# Case study: a minibinder for tubulin-specific chaperone A

Target, tubulin-specific chaperone A: MSSTAELIKQCKVKTASVKRLHKEFLYYEKERDREQARVDKMKADNADASDLKQAENVLQESAMMIPQTRQRLEAAVAELQSFVSENEEDVKDTEELTAAKEMLAEIEKLFK

Starting binder: DEEEEIDEEEEILLEEIIDLLNQIEFLFRRLRMALRQGDRAEVIQVIQQIRFLFFELRDVADELP

A model of the two together, with the target as the first chain:
């Protein structure tokens, strides 16, 4: 049996995890775009083949982080959604619940 | 079962720390490669990525009990 204080802590931690993963997802999207532009410029400049291969490896790694981070974000969102559905009445009128709902609404816009 | 719930929240935070550390470790290897190649732009970019992940790491650590 969880106390109200423990439910509020769970709400806060789960919300924070969604926020961090959301920031990481957006960060890797920007990094992928930067690395793509770098690869494109190196191709246009006829850069050394070894240097181009290294840049392409970096681009591929950045691109791989996006689906991995998205998957973690989606899992964290699902856990937060389930938590809110199950415990909303027990944490009603808290700042932590409000923050959780706001974060979920923001993410919903992202994945539509 | 209060002990299990407290352990669960701490476990979530510790797992995030480990994941961030694994990402940072990979970036250090990438940084050393960029330095050996003399690729200044890549060095700067990797350092910025490491900085971002250290800020994320600090944020998680601040939530530990």
């Amino acid at each position: 049996m969880s106390s109200t204080a423990e439910l509020i802590k769970q709400c806060k931690v789960k919300t924070a995890s969604v926020k961090r993963l959301h920031k990481e997802f957006l960060y890797y999207e920007k990094e992928r775009d930067r690395e793509q532009a770098r690869v494109d410029k190196m191709k246009a400049d006829n850069a050394d083949a070894s240097d181009l291969k290294q840049a392409e490896n970096v681009l591929q790694e950045s691109a791989m982080m996006i689906p991995q981070t998205r998957q973690r974000l989606e899992a964290a969102v699902a856990e937060l959604q389930s938590f809110v559905s199950e415990n909303e009445e027990d944490v009603k009128d808290t700042e932590e619940l409000t923050a959780a709902k706001e974060m979920l609404a923001e993410i919903e816009k992202l994945f539509k | 079962d209060e002990e299990e719930e407290i352990d669960e929240e701490e476990e979530i935070l510790l797992e995030e720390i480990i994941d961030l550390l694994n990402q940072i470790e990979f970036l250090f290897r990438r940084l050393r490669m960029a330095l050996r190649q003399g690729d200044r732009a890549e060095v700067i970019q990797v350092i910025q990525q490491i900085r971002f992940l250290f800020f994320e790491l600090r944020d998680v650590a601040d939530e530990l009990p």

All structures and binding outcomes described here are computational predictions, and none was measured.

## A41F + E63M

The binder's Ala41 had no regular contact with the target, while Glu63 formed a salt bridge with target Arg20. The mutant was expected to be a stronger binder and became the incumbent. Phe41 only grazed the target's Arg38, but Met63 settled against its Lys12, Val13 and Ala16. Covering that largely nonpolar patch may have outweighed the lost ion pair, although neither swap was tried alone.

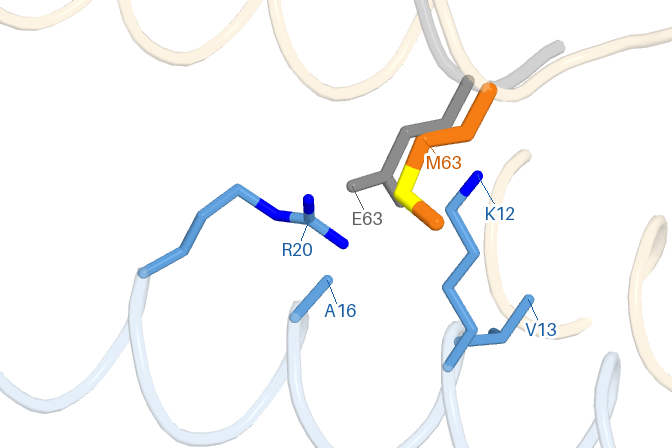
E63M beside target Lys12, Val13, Ala16 and Arg20, with the old side chain gray, the new one orange and target residues blue. These views use one predicted model apiece and draw its polar contacts as dashes; the discussion ignores those that don't recur across predictions.

## Q23R

Binder Gln23 hydrogen-bonded to the target's Glu24 and Tyr28 and rested against its Met65. This swap was predicted to be strongly deleterious. No reliable binding geometry emerged, so contacts could not explain the loss, but a longer, charged side chain may fit this site poorly.

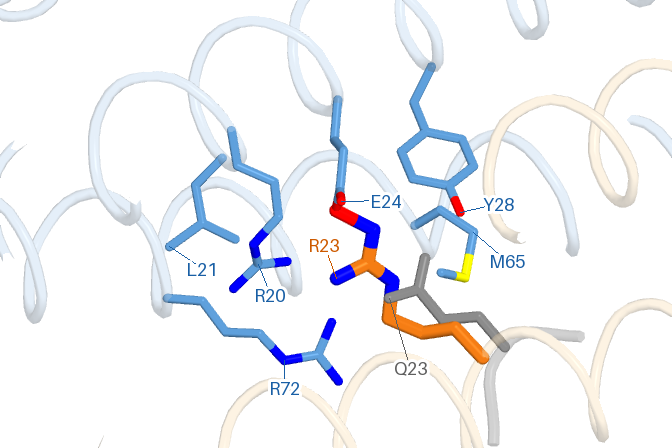
Q23R among target Arg20, Glu24, Tyr28, Met65 and Arg72.

## D39N

Asp39, in the loop between the binder's helices, formed a salt bridge with target Arg38. Predicted affinity was much lower for the mutant, whose placement on the target was uncertain. Asparagine keeps roughly the shape of aspartate without its charge, suggesting that the ion pair mattered.

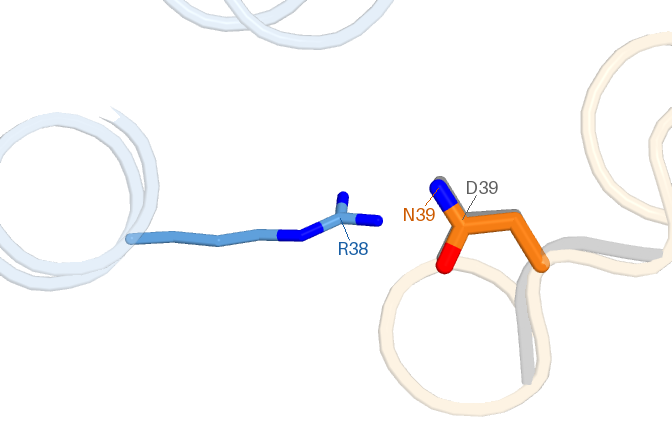
D39N near target Arg38, with the mutant superimposed on the earlier design's pose.

## E5N + I6W + Q23R

In the incumbent, Glu5 had no lasting target contact, Ile6 brushed target Lys9, and Gln23 bonded to target Glu24 and Tyr28. The swaps were predicted to destabilize the complex greatly. Asn5 and Trp6 found no partners. Arg23 formed a salt bridge with Glu24 and kept the bond to Tyr28 but lost contact with target Met65, so the new ion pair was evidently not enough.

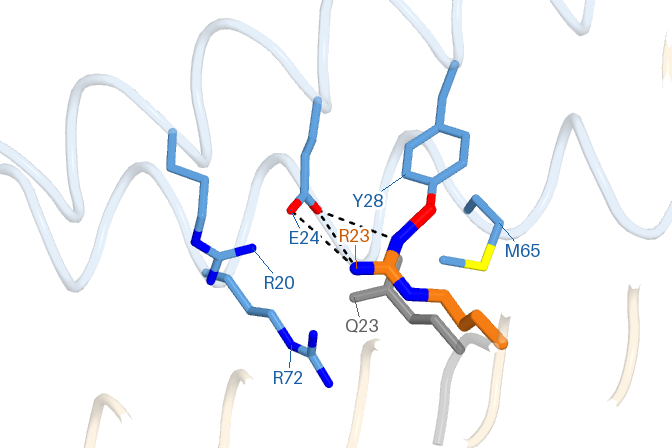
Q23R with target Arg20, Glu24, Tyr28, Met65 and Arg72.

## E5G + E9A + L21A

The binder's Glu5 and Leu21 did not regularly engage the target, whereas Glu9 hydrogen-bonded to target Gln10 and lay against Val13 beside it. The combination was predicted to be beneficial and became the incumbent. The backbone of Gly5 now bonded to Gln10, Ala9 nestled against the target's Lys9, Gln10 and Val13, and Ala21 made no contact. Smaller side chains may have let this end of the binder sit closer, though the credit cannot be divided.

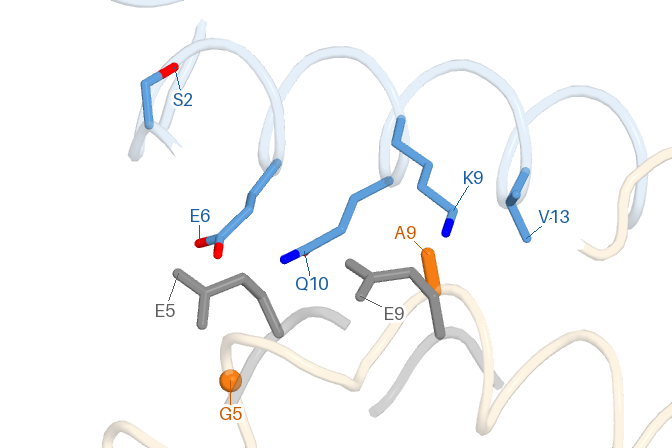
E9A and E5G facing target Ser2, Glu6, Lys9, Gln10 and Val13.

## I6Y + E16D + F52Y

Binder Ile6 touched target Glu6, Glu16 bonded to target Ser17 and Arg20, and Phe52 lay across target Lys23, Glu24 and Tyr27. A far weaker binder was expected from these swaps. Asp16 kept both polar bonds but no longer pressed against Ser17, Tyr6 lost contact, and Tyr52 merely skimmed Lys23. The lost packing, especially at position 52, was a plausible cause.

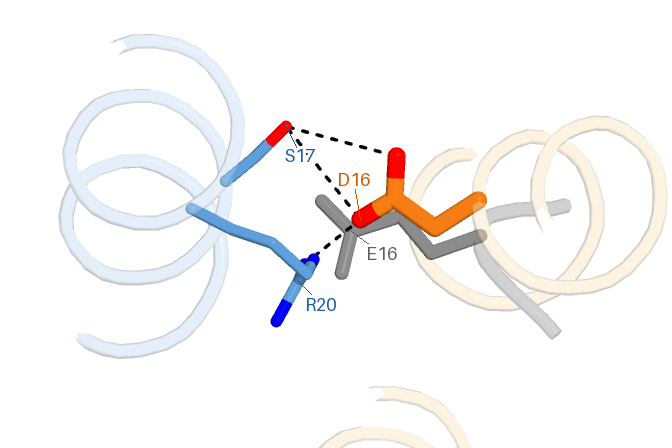
E16D opposite target Ser17 and Arg20.

## F26K + Q48Y

The binder's Phe26 and Gln48 made only glancing contact with target Glu61 and Tyr27, respectively. The pair was predicted to be neutral, and the incumbent stayed. Lys26 found no partner and Tyr48 remained at the fringe of Tyr27, suggesting that neither position contributed much.

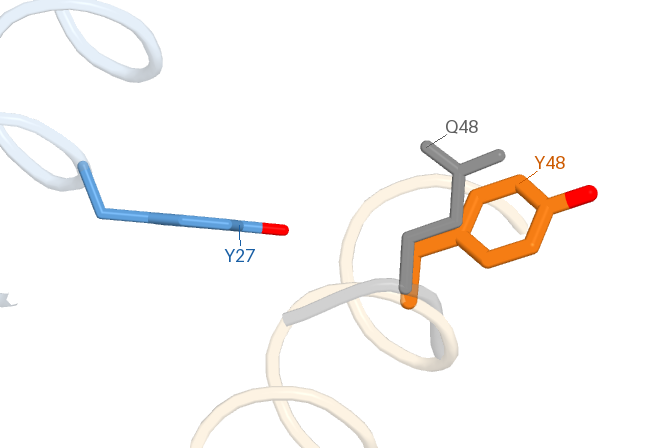
Q48Y next to target Tyr27.

## E10D + Q23R

Binder Glu10 had no consistent partner, while Gln23 hydrogen-bonded to target Glu24 and Tyr28. Predicted affinity was lower. Asp10 and Arg23 gained salt bridges to target Lys9 and Glu24, respectively, but Arg23 lost the bond to Tyr28 and approached target Arg72. Repulsion between the arginines may have contributed.

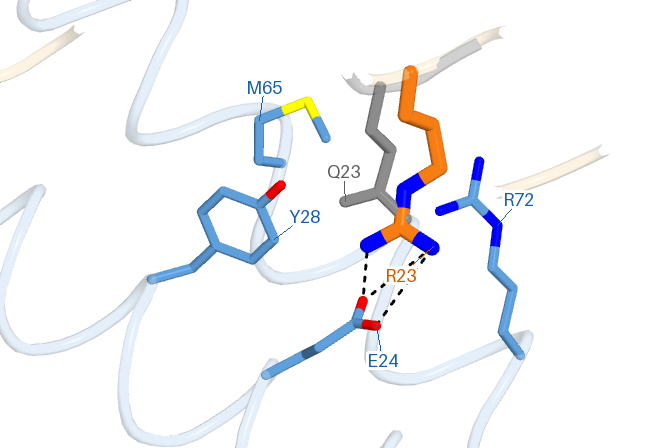
Q23R amid target Glu24, Tyr28, Met65 and Arg72.

## E16Y + F41E

The binder's Glu16 held target Ser17 by a hydrogen bond and Arg20 by a salt bridge, and Phe41 leaned on target Arg38. The mutant was expected to be a much weaker binder and could not be placed reliably. Tyrosine cannot replace the ion pair with Arg20, a possible reason, but the effect of Glu41 was not separated.

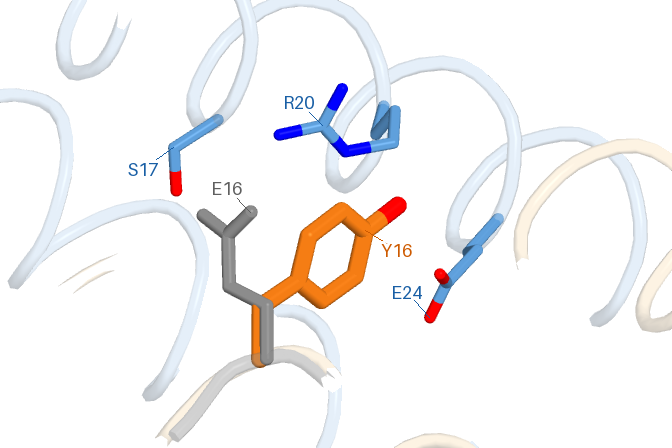
E16Y near target Ser17, Arg20 and Glu24, with the mutant overlaid on the earlier design's pose.

## A9E + E42R + E56D

Binder Ala9 sat against target Lys9, Gln10 and Val13. Glu42 touched target Val58 near the acidic Glu31 and Glu35, and Glu56 lay along target Arg20 while pairing with Lys23. Together the swaps were predicted to be strongly deleterious. The modelled arrangement was too uncertain to reveal why, though crowding at position 9 or shorter reach at 56 could have contributed.

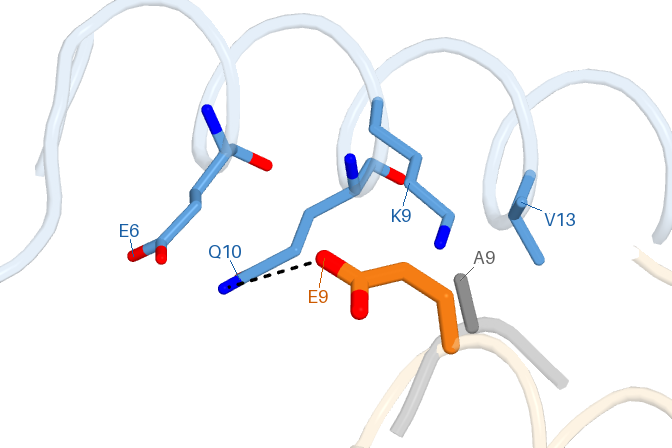
A9E beside target Glu6, Lys9, Gln10 and Val13.

## D39N

Asp39 of the current incumbent still formed its salt bridge with target Arg38. In this background, too, the swap was predicted to destabilize the complex, though less severely. Asn39 made only faint contact with Arg38, again pointing to the value of the negative charge.

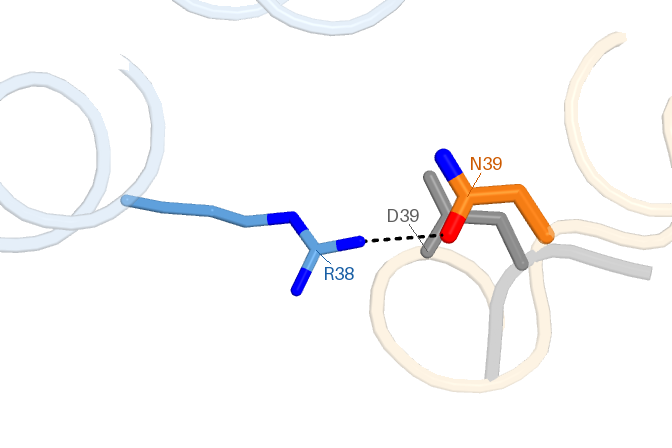
D39N alongside target Arg38.

## L13M + Q23M

The binder's Leu13 rested on target Val13, and Gln23 bonded to target Glu24 and Tyr28. Predicted affinity was far lower. Met13 preserved the contact with Val13, while Met23 touched Tyr28 but made neither hydrogen bond. Loss of the amide was the likelier cause, although it was not isolated.

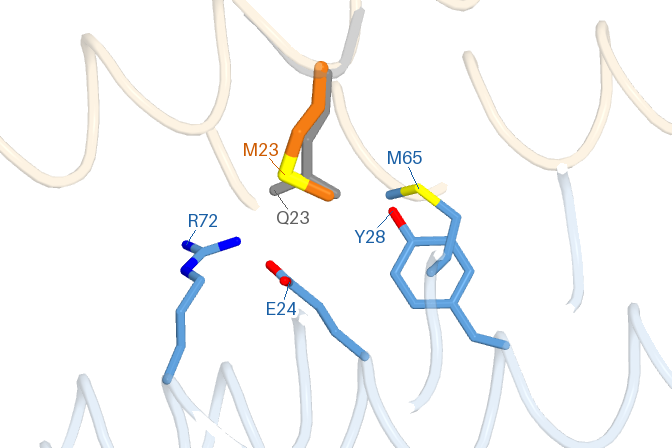
Q23M with target Glu24, Tyr28, Met65 and Arg72.

## Q49F

Binder Gln49 lay against the target's Tyr27 and Tyr28, hydrogen-bonding to the latter. The mutant was expected to be a much stronger binder and became the incumbent. Phe49 contacted both tyrosines and target Glu31, while binder Arg30 and Met33 gained contact with target Val58 and Gln54, respectively. An aromatic ring probably covered the tyrosine surface well enough to more than repay the lost hydrogen bond, as well as one between binder Gln23 and target Glu24.

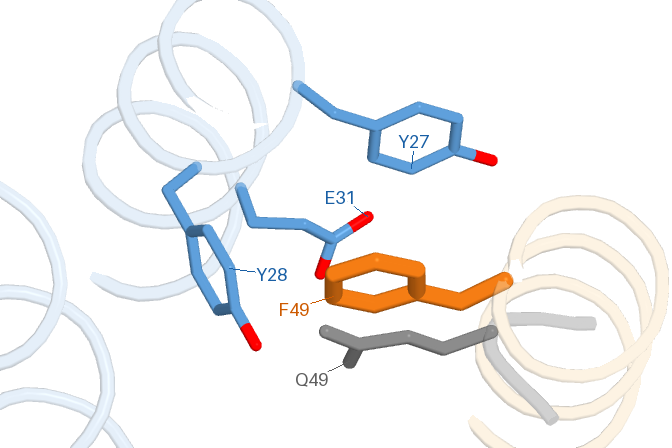
Q49F against target Tyr27, Tyr28 and Glu31.

## E8P + Q23R + D39N

The binder's Glu8 and Asp39 formed salt bridges with target Lys14 and Arg38, respectively, and Gln23 engaged target Tyr28 and Met65. The swaps were predicted to be highly deleterious. Pro8 touched target Glu6 and Gln10, Arg23 paired with target Glu24 but neared Arg72, and Asn39 kept only a hydrogen bond to Arg38. The loss of both original salt bridges, and of others from binder Asp19 and Arg30, probably compounded the poor fit of Arg23.

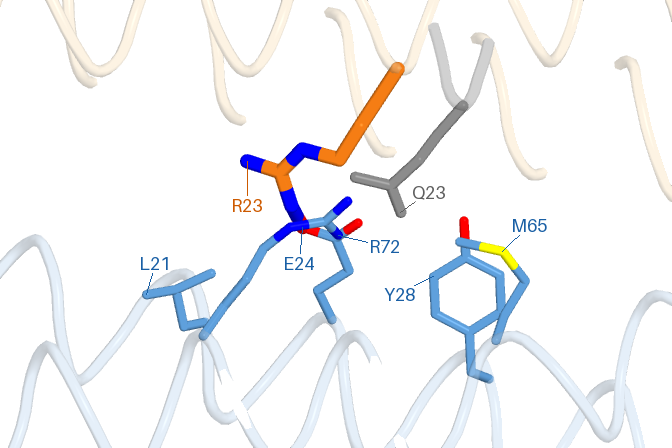
Q23R surrounded by target Leu21, Glu24, Tyr28, Met65 and Arg72.

## A9E + L20N + M63F

Binder Ala9 contacted target Lys9 and Val13, Leu20 grazed target Glu24, and Met63 covered target Lys12, Val13 and Ala16. Predicted affinity was again much lower. Phe63 kept the same partners and Asn20 gained a hydrogen bond to Glu24, but Glu9 touched only target Gln10, and binder Ile12 also lost contact with Val13. This fitted a preference for a small residue at position 9 without proving it.

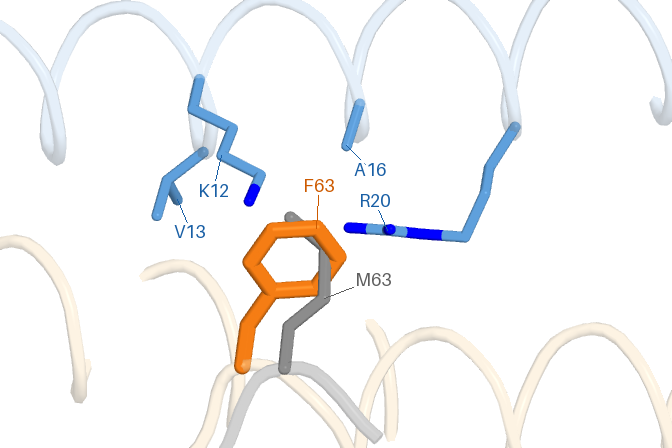
M63F over target Lys12, Val13, Ala16 and Arg20.

## E3L + D59E

The binder's Glu3 had no regular partner, and Asp59 only brushed target Arg20. The mutant was predicted to be neutral and did not displace the incumbent. Leu3 made no contact. Glu59 gained a salt bridge to target Lys23, perhaps offset by the loss of one between binder Asp19 and target Arg72.

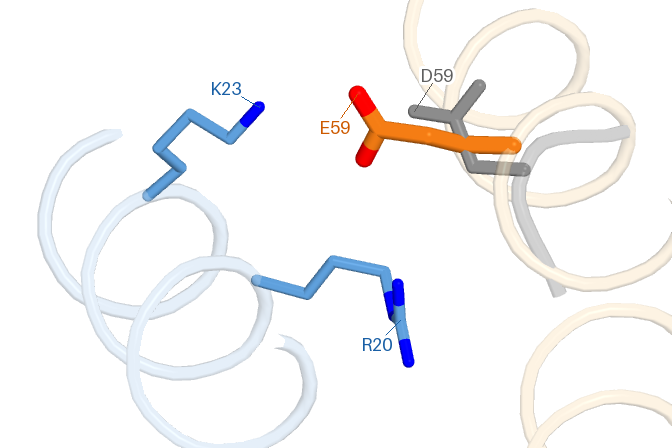
D59E near target Arg20 and Lys23.

## The final design

The best design carried E5G + E9A + L21A + A41F + Q49F + E63M. Its interface was modelled with confidence, and its predicted affinity was far higher than that of the starting binder.

Final binder: DEEEGIDEAEEILLEEIIDLANQIEFLFRRLRMALRQGDRFEVIQVIQFIRFLFFELRDVADMLP

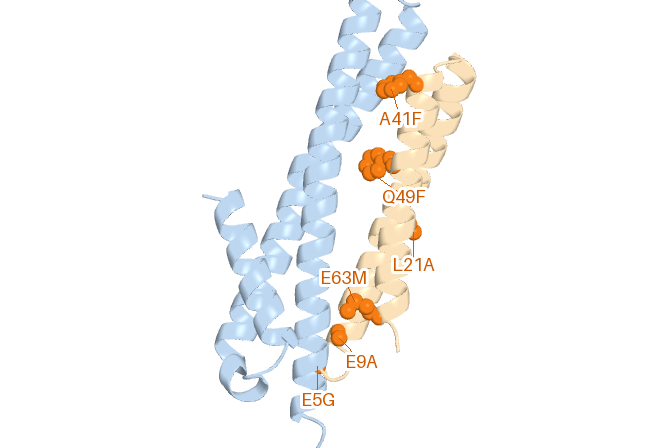
The final complex, with the target pale blue, the binder pale orange and side chains that differ from the start as orange spheres.

## What the target wants from a binder

The predictions favored nonpolar cover for two target patches. At the target's Tyr27 and Tyr28, binder Phe49 gave the only gain traceable to a single swap, with Phe52 lying nearby on Tyr27. Around target Val13, the favored arrangement was a small Ala9 together with Ile12, Leu13 and Met63, although that evidence came from combined swaps.

Among polar contacts, the predictions favored binder Gln23 bonding to target Tyr28, and the charge of Asp39 facing target Arg38. Binder Glu8, Glu16, Asp19 and Glu56 complemented the target's Lys14, Arg20, Arg72 and Lys23, respectively, but were not tested individually.

The clearest swaps to avoid were Q23R and D39N, each predicted to be deleterious alone. Methionine at position 23, glutamate at 9 and replacements at 16 or 52 appeared only in combinations with lower predicted affinity, whereas the swaps tried at 3, 26, 48 and 59 made little difference in their pairs. Overall, the predictions favored close packing and the retention of key polar partners over simply adding salt bridges.